Biochemist: How does a small helical binder grip a site where greasy side chains lie among acids, lysines and exposed backbone? It has to cover the hydrocarbon without stranding a charge.

Structural biologist: That is the problem posed by this DUF222 domain-containing protein from Mycobacteriaceae. The structures here are models, and every effect on binding comes from a calculation on the interface rather than from an experiment.

Biochemist: The target sequence, possibly one domain of the protein, is: MGEFISGEAARQRFDALADQVDAAYAQMRELCSAEVGNDFRAGFSERLETQQRTNRGLMYRFFGQIADPPDEPRMAPRMVNSLAARLRITPGQVKARMKTAAKLTERRQLCGPPLPPVLPYVAAALAGGQIGEDHVTAIANAINALPCHVSVADRDEVEASLVGEALKTDAEIVKKLA

The starting minibinder, 66 residues long, is: SATEEWIAFLTNLLPGSIRQLAERLNLPELRRSGDREGLADFDRQLRERVIAIFRMMEIVRRGADS

Modelled complex:
Amino acid sequence: MGEFISGEAARQRFDALADQVDAAYAQMRELCSAEVGNDFRAGFSERLETQQRTNRGLMYRFFGQIADPPDEPRMAPRMVNSLAARLRITPGQVKARMKTAAKLTERRQLCGPPLPPVLPYVAAALAGGQIGEDHVTAIANAINALPCHVSVADRDEVEASLVGEALKTDAEIVKKLA
Amino acid sequence: SATEEWIAFLTNLLPGSIRQLAERLNLPELRRSGDREGLADFDRQLRERVIAIFRMMEIVRRGADS
């Protein structure tokens, strides 16, 4: 059963898609003082927000795979510092991003299918561009602040409810816990 | 306590959630235009949010009881 695209083919596909996105944004930048009106600008800003959020979802997926690679024995010892230098962020920010990524990605098992993410509703909403990173952080912090006796099933129910609120609210309303 | 902080959080979340729902669905316009389907949808979503918030309060309180 052929279950995988080869690594070389997959890398080429990612690069080709990224080139297409780069070209599209370059064209948008060249559409300078077009008379499109504020109704259009507002609507298009929503599209850009959704695209940014979807982009961040992909970034968290890669960070999860870097930290727990499916195709390498383990993460290289200096990867945190290497990523920090490559991305021009602090090693602490890399670690924080990896912690968040771990909660949003499927958890591999030795036997059987992957377990769902620890925060499956947050992961799905971010991947769909429906919530932003501020919502992700706020909801993750809120779930961590739940009393220790709250069961796993009940934590999932609270997460789903907070995600439902985040679809309708800004992250500041959710942040007020902790 | 964590339970007390969560209950306070949820108590304060409800008015904000209602305000944001009204803004998102443009409740003043629904009322002005007499959009009965839109008003029914607002009422349904409002009830769902109230139920969800009270359910979270119940979950948090049960944690404190154990």

Each candidate is compared with the parent, the best design so far. What happens with W6L in the binder's first helix and M56H in its third?

Structural biologist: The pair is predicted to impair binding severely. In the parent, W6 lies against the target's A142, A145, L146, P147, V158 and L177 and hydrogen-bonds to the A145 backbone, while M56 covers target V158, S161 and L162. Leucine is smaller and cannot make that bond, and histidine is more polar than methionine. Either could be responsible, and the candidate cannot be docked reliably.

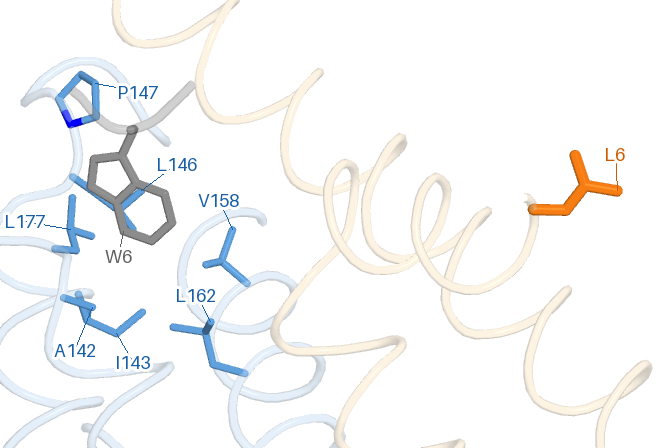
W6L overlaid on the parent's pose near target A142, L146, P147 and V158, with the old side chain gray, the new one orange and target residues blue. In every panel, a dashed line is a polar contact in that particular model; the text goes by what most predictions agree on, which may be fewer bonds.

Biochemist: What about F9Y and P15A in the first helix, with L46A in the third?

Structural biologist: These are predicted to improve binding, so this candidate becomes the parent. F9 touched target L162, K176 and L177. Y9 keeps the last two, reaches A142 and V174, and hydrogen-bonds to the V174 backbone. Positions 15 and 46 make no lasting target contact, though removing a proline may steady the helix. The tyrosine is an appealing explanation, but its share is not isolated.

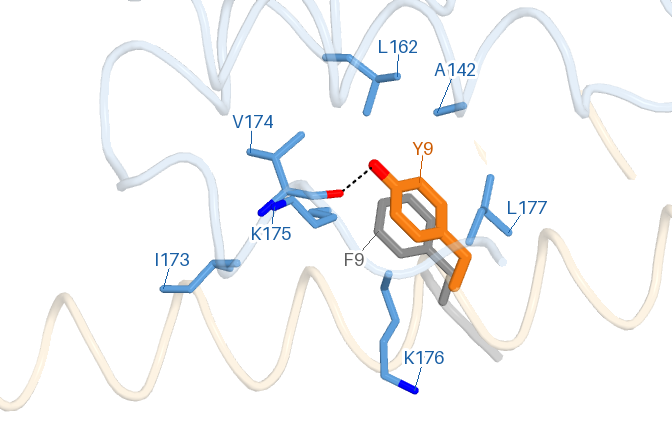
F9Y among target A142, L162, V174, K176 and L177.

Biochemist: And A2M, at the start of the first helix?

Structural biologist: The prediction is that it impairs binding. A2 rests on target P147, and methionine adds A145. Meanwhile binder W6 gains contact with A145 but loses a hydrogen bond to the A142 backbone, so the extra bulk may shift the helix.

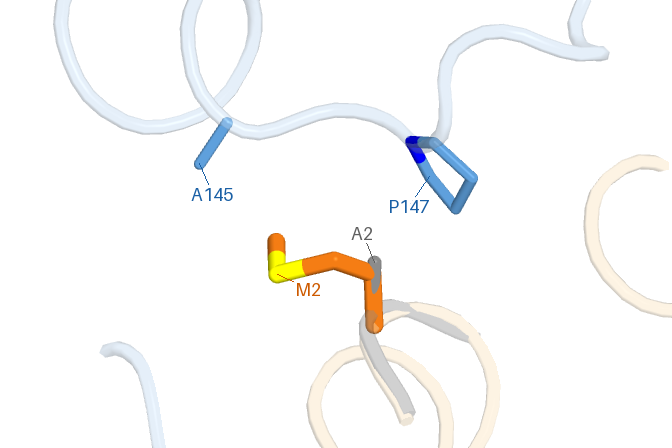
A2M beside target A145 and P147.

Biochemist: How does M56D fare alone?

Structural biologist: It is predicted to impair binding drastically, and no credible complex emerges. Methionine's flexible, nonpolar chain covers target V158 and L162. Aspartate would bring a short, charged group to that patch, near acidic E157 and E165, probably sacrificing packing while adding repulsion.

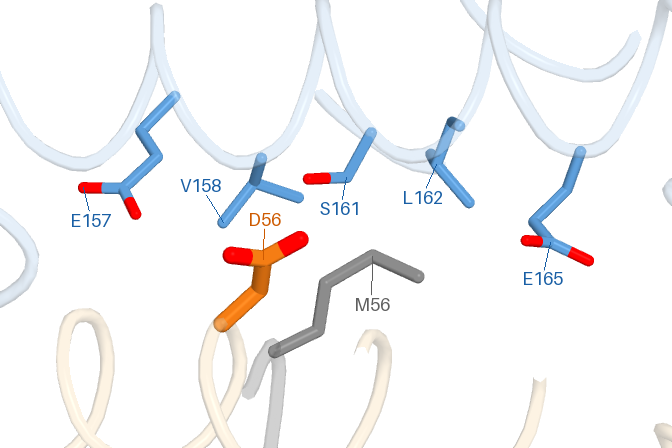
M56D overlaid on the parent's pose, near target E157, V158, L162 and E165.

Biochemist: Suppose the first helix takes W6M and G16I.

Structural biologist: Predicted binding is essentially unchanged, and the parent stays. M6 touches only target A145 and L146, giving up the indole's broad coverage and hydrogen bond. I16 settles against target I173, which glycine only grazed. A gain may offset a loss here, but this does show that tryptophan can be replaced in some settings.

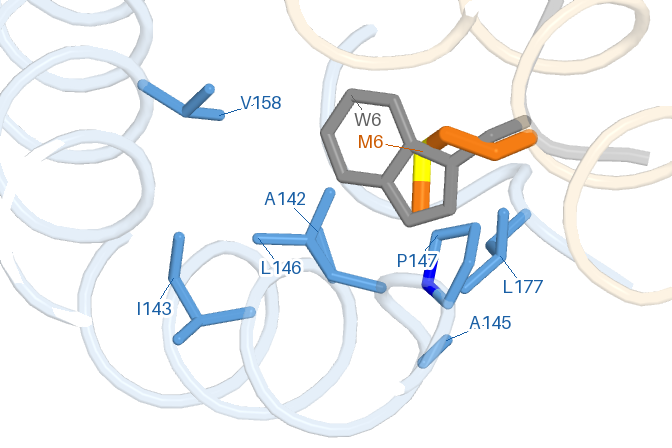
W6M near target A142, A145, L146 and P147.

Biochemist: What does A2L do?

Structural biologist: Leucine is predicted to impair binding. Like alanine it touches just target P147, while binder V60 loses that proline and W6 loses its bond to A142. Together with A2M, this suggests that bulk here disturbs neighbouring contacts.

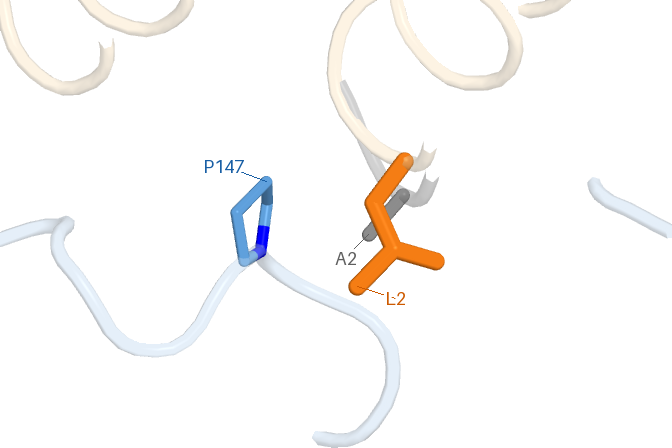
A2L next to target P147.

Biochemist: Take S17G in the first helix, with R62H in the binder's tail.

Structural biologist: Together they leave predicted binding about level, so neither is kept. S17 only brushed target E165 and I173, leaving glycine little to lose. H62 gives up arginine's salt bridge to target D154 and skims H149. Binder R49 gains a salt bridge to E165, which may compensate.

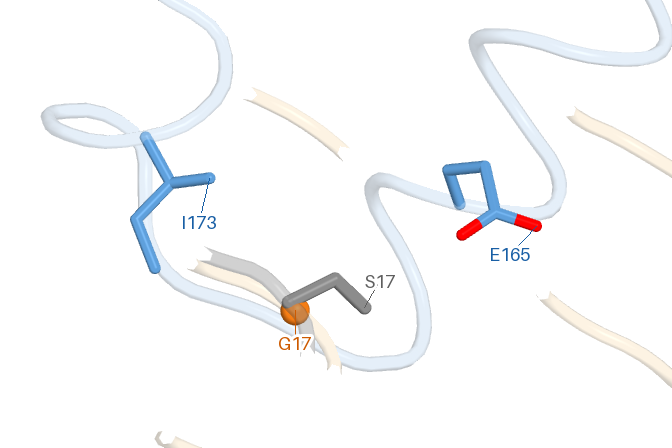
S17G near target E165 and I173.

Biochemist: What of Y9I, S17L and Q20A, all along the first helix?

Structural biologist: That combination is predicted to impair binding heavily, with no trustworthy placement on the target. Isoleucine lacks the ring and hydroxyl that Y9 offers around target V174. Alanine cannot reproduce Q20's hydrogen bonds to target D170, and leucine adds bulk near E165. Lost polar anchors are a plausible cause, though the changes cannot be separated.

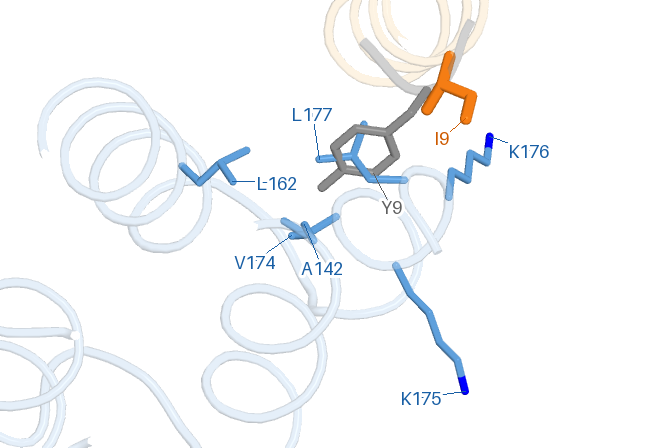
Y9I with target A142, L162, V174 and K176.

Biochemist: And R55D in the third helix, plus G63L in the tail?

Structural biologist: They are predicted to impair binding sharply. R55 forms a salt bridge with target E157, so aspartate would turn attraction into repulsion. G63 sits at the fringe of target H149, where leucine could crowd or stiffen the tail. With no dependable model of the complex, both explanations are inferences.

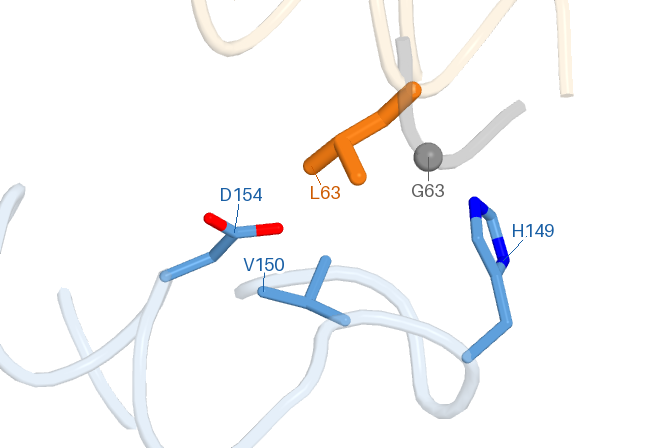
G63L near target H149, V150 and D154.

Biochemist: How do A2I, L13M and R55I go together?

Structural biologist: Binding is predicted to be greatly impaired, and the binder finds no convincing position. Isoleucine enlarges position 2 beside target P147, methionine reshapes L13's contact with target I173 and V174, and I55 cannot pair with E157. This fits the earlier results at positions 2 and 55 without singling out either.

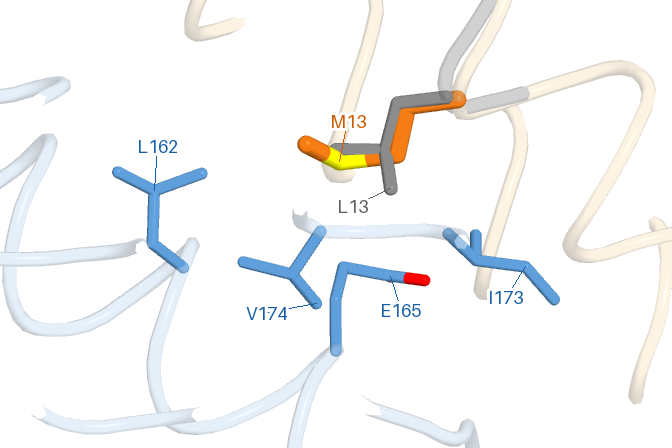
L13M among target L162, E165, I173 and V174.

Biochemist: Consider A52N in the third helix, with R62K and A64Y in the tail.

Structural biologist: No real change in binding is predicted, and the parent stands. A52 hardly reached target E165, whereas asparagine hydrogen-bonds to both S161 and E165. K62 preserves the D154 salt bridge. However, Y64 loses A64's backbone bond to target H149, and binder R24 loses its bond to the K168 backbone. New hydrogen bonds need not bring a net gain, perhaps because they also displace water.

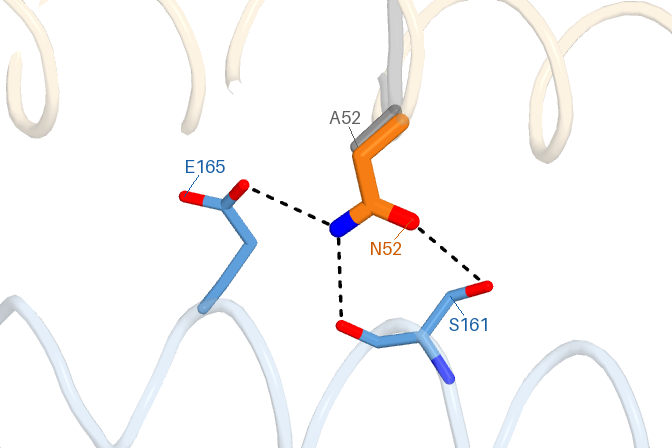
A52N beside target S161 and E165.

Biochemist: What happens with R24Y and I59N?

Structural biologist: The models predict that they impair binding profoundly, and give no reliable arrangement. Tyrosine may be unable to copy R24's bond to the backbone of target K168. I59 lies over target V158 and against D154 and E157, and asparagine would weaken that nonpolar cover. Either loss could matter.

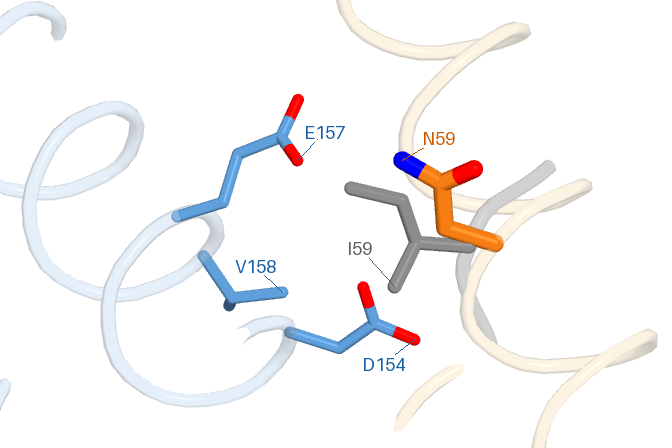
I59N overlaid on the parent's pose, by target D154, E157 and V158.

Biochemist: And E5K, R49G and A64M?

Structural biologist: Predicted binding hardly moves, so these are not carried forward. K5 loses glutamate's faint contact with target L177. G49 removes a positive charge near target K168, but also arginine's packing against it. M64 trades the H149 backbone bond for contact with target P147, which binder A2 and W6 both leave. W6 also loses its A142 bond, so that loss alone may not explain the position 2 results.

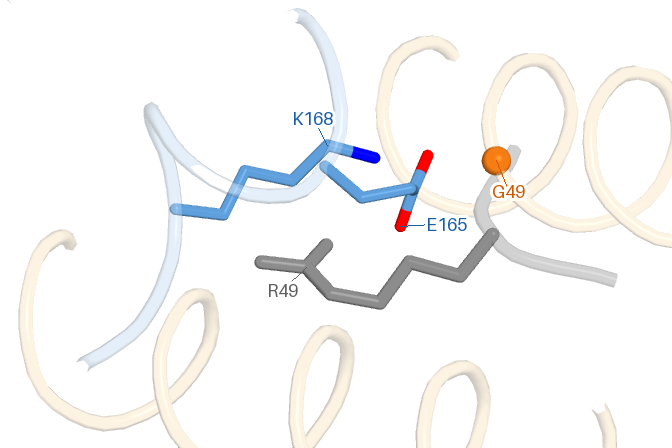
R49G near target E165 and K168.

Biochemist: What about V50I and F54T in the third helix?

Structural biologist: This pair is predicted to improve binding and gives the new parent. Neither position has a persistent target contact, before or after, and binder W6 and Y9 actually lose touch with target L177. The contacts do not explain the gain. An effect on the binder's own packing is possible.

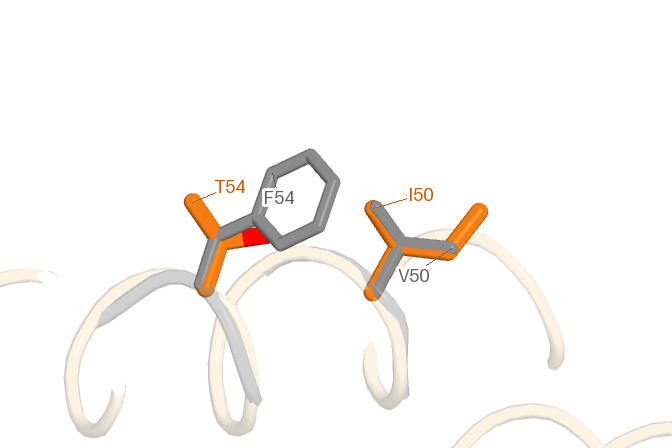
V50I and F54T, with no target residue close enough to be drawn.

Biochemist: On that parent, how do I53L, M56Y and A64S fare?

Structural biologist: They are predicted to impair binding markedly, leaving the complex unresolved. I53 leans on target E165, and leucine branches differently. A64 is only marginally near H149. Tyrosine would put a rigid ring where M56 fits over V158, S161 and L162. Every replacement tried at 56 accompanies a large loss, although only aspartate is tested alone.

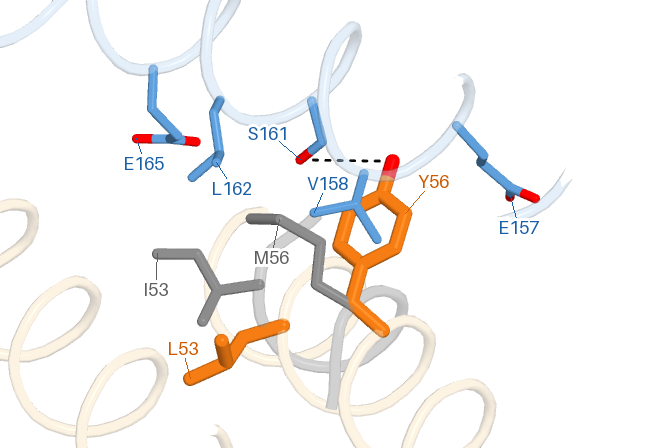
M56Y and I53L near target V158, S161, L162 and E165.

Biochemist: And D65P, in the tail?

Structural biologist: Proline is predicted to improve binding, and it is kept. D65 had no stable target contact, P65 just grazes target H149, and binder L13 loses contact with V174. So the contacts explain little. Proline might restrain the tail, or removing an acid might suit this acidic part of the target.

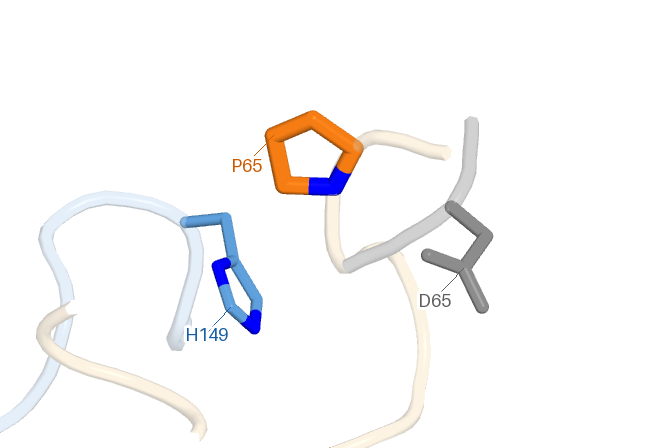
D65P beside target H149.

Biochemist: Which design comes out best overall?

Structural biologist: That last candidate, carrying F9Y, P15A, L46A, V50I, F54T and D65P. Its interface is modelled with confidence, and it is predicted to bind far better than the start.

Its sequence is: SATEEWIAYLTNLLAGSIRQLAERLNLPELRRSGDREGLADFDRQARERIIAITRMMEIVRRGAPS

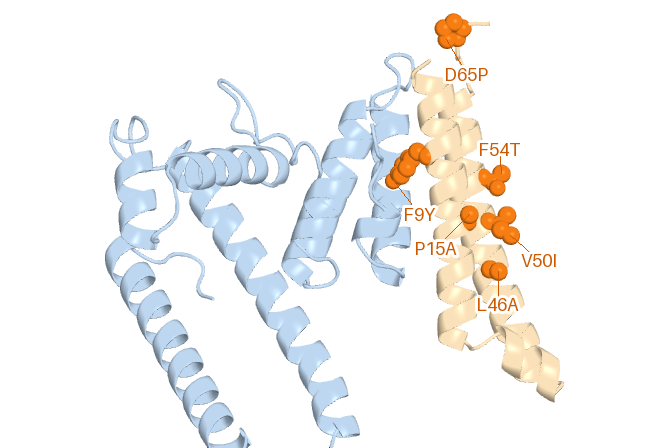
The final complex, with the target pale blue, the binder pale orange and side chains that differ from the start as orange spheres.

Biochemist: So what does this target want from a binder?

Structural biologist: The predictions favor nonpolar cover with polar anchors around it. On the binder's first helix, that means a small A2 against target P147, a large hydrophobic residue such as W6 over A142, L146 and V158, and Y9 bonding to the V174 backbone. L13 covers I173, while Q20 and R24 supply hydrogen bonds along target K168 to D170.

On the third helix, they favor flexible, nonpolar M56 over target V158 and L162, hydrophobic I59 alongside, and positive R55 facing E157. Binder R62 pairs with D154 but appears more negotiable. Proline at 65 is favored, as is I50 with T54 away from the interface.

The clearest things to avoid are bulk at position 2 and an acid at 56. Rings at 56, a polar residue at 59 and removal of the anchors at 9, 20, 24 or 55 also look risky, though that evidence comes only from combined changes.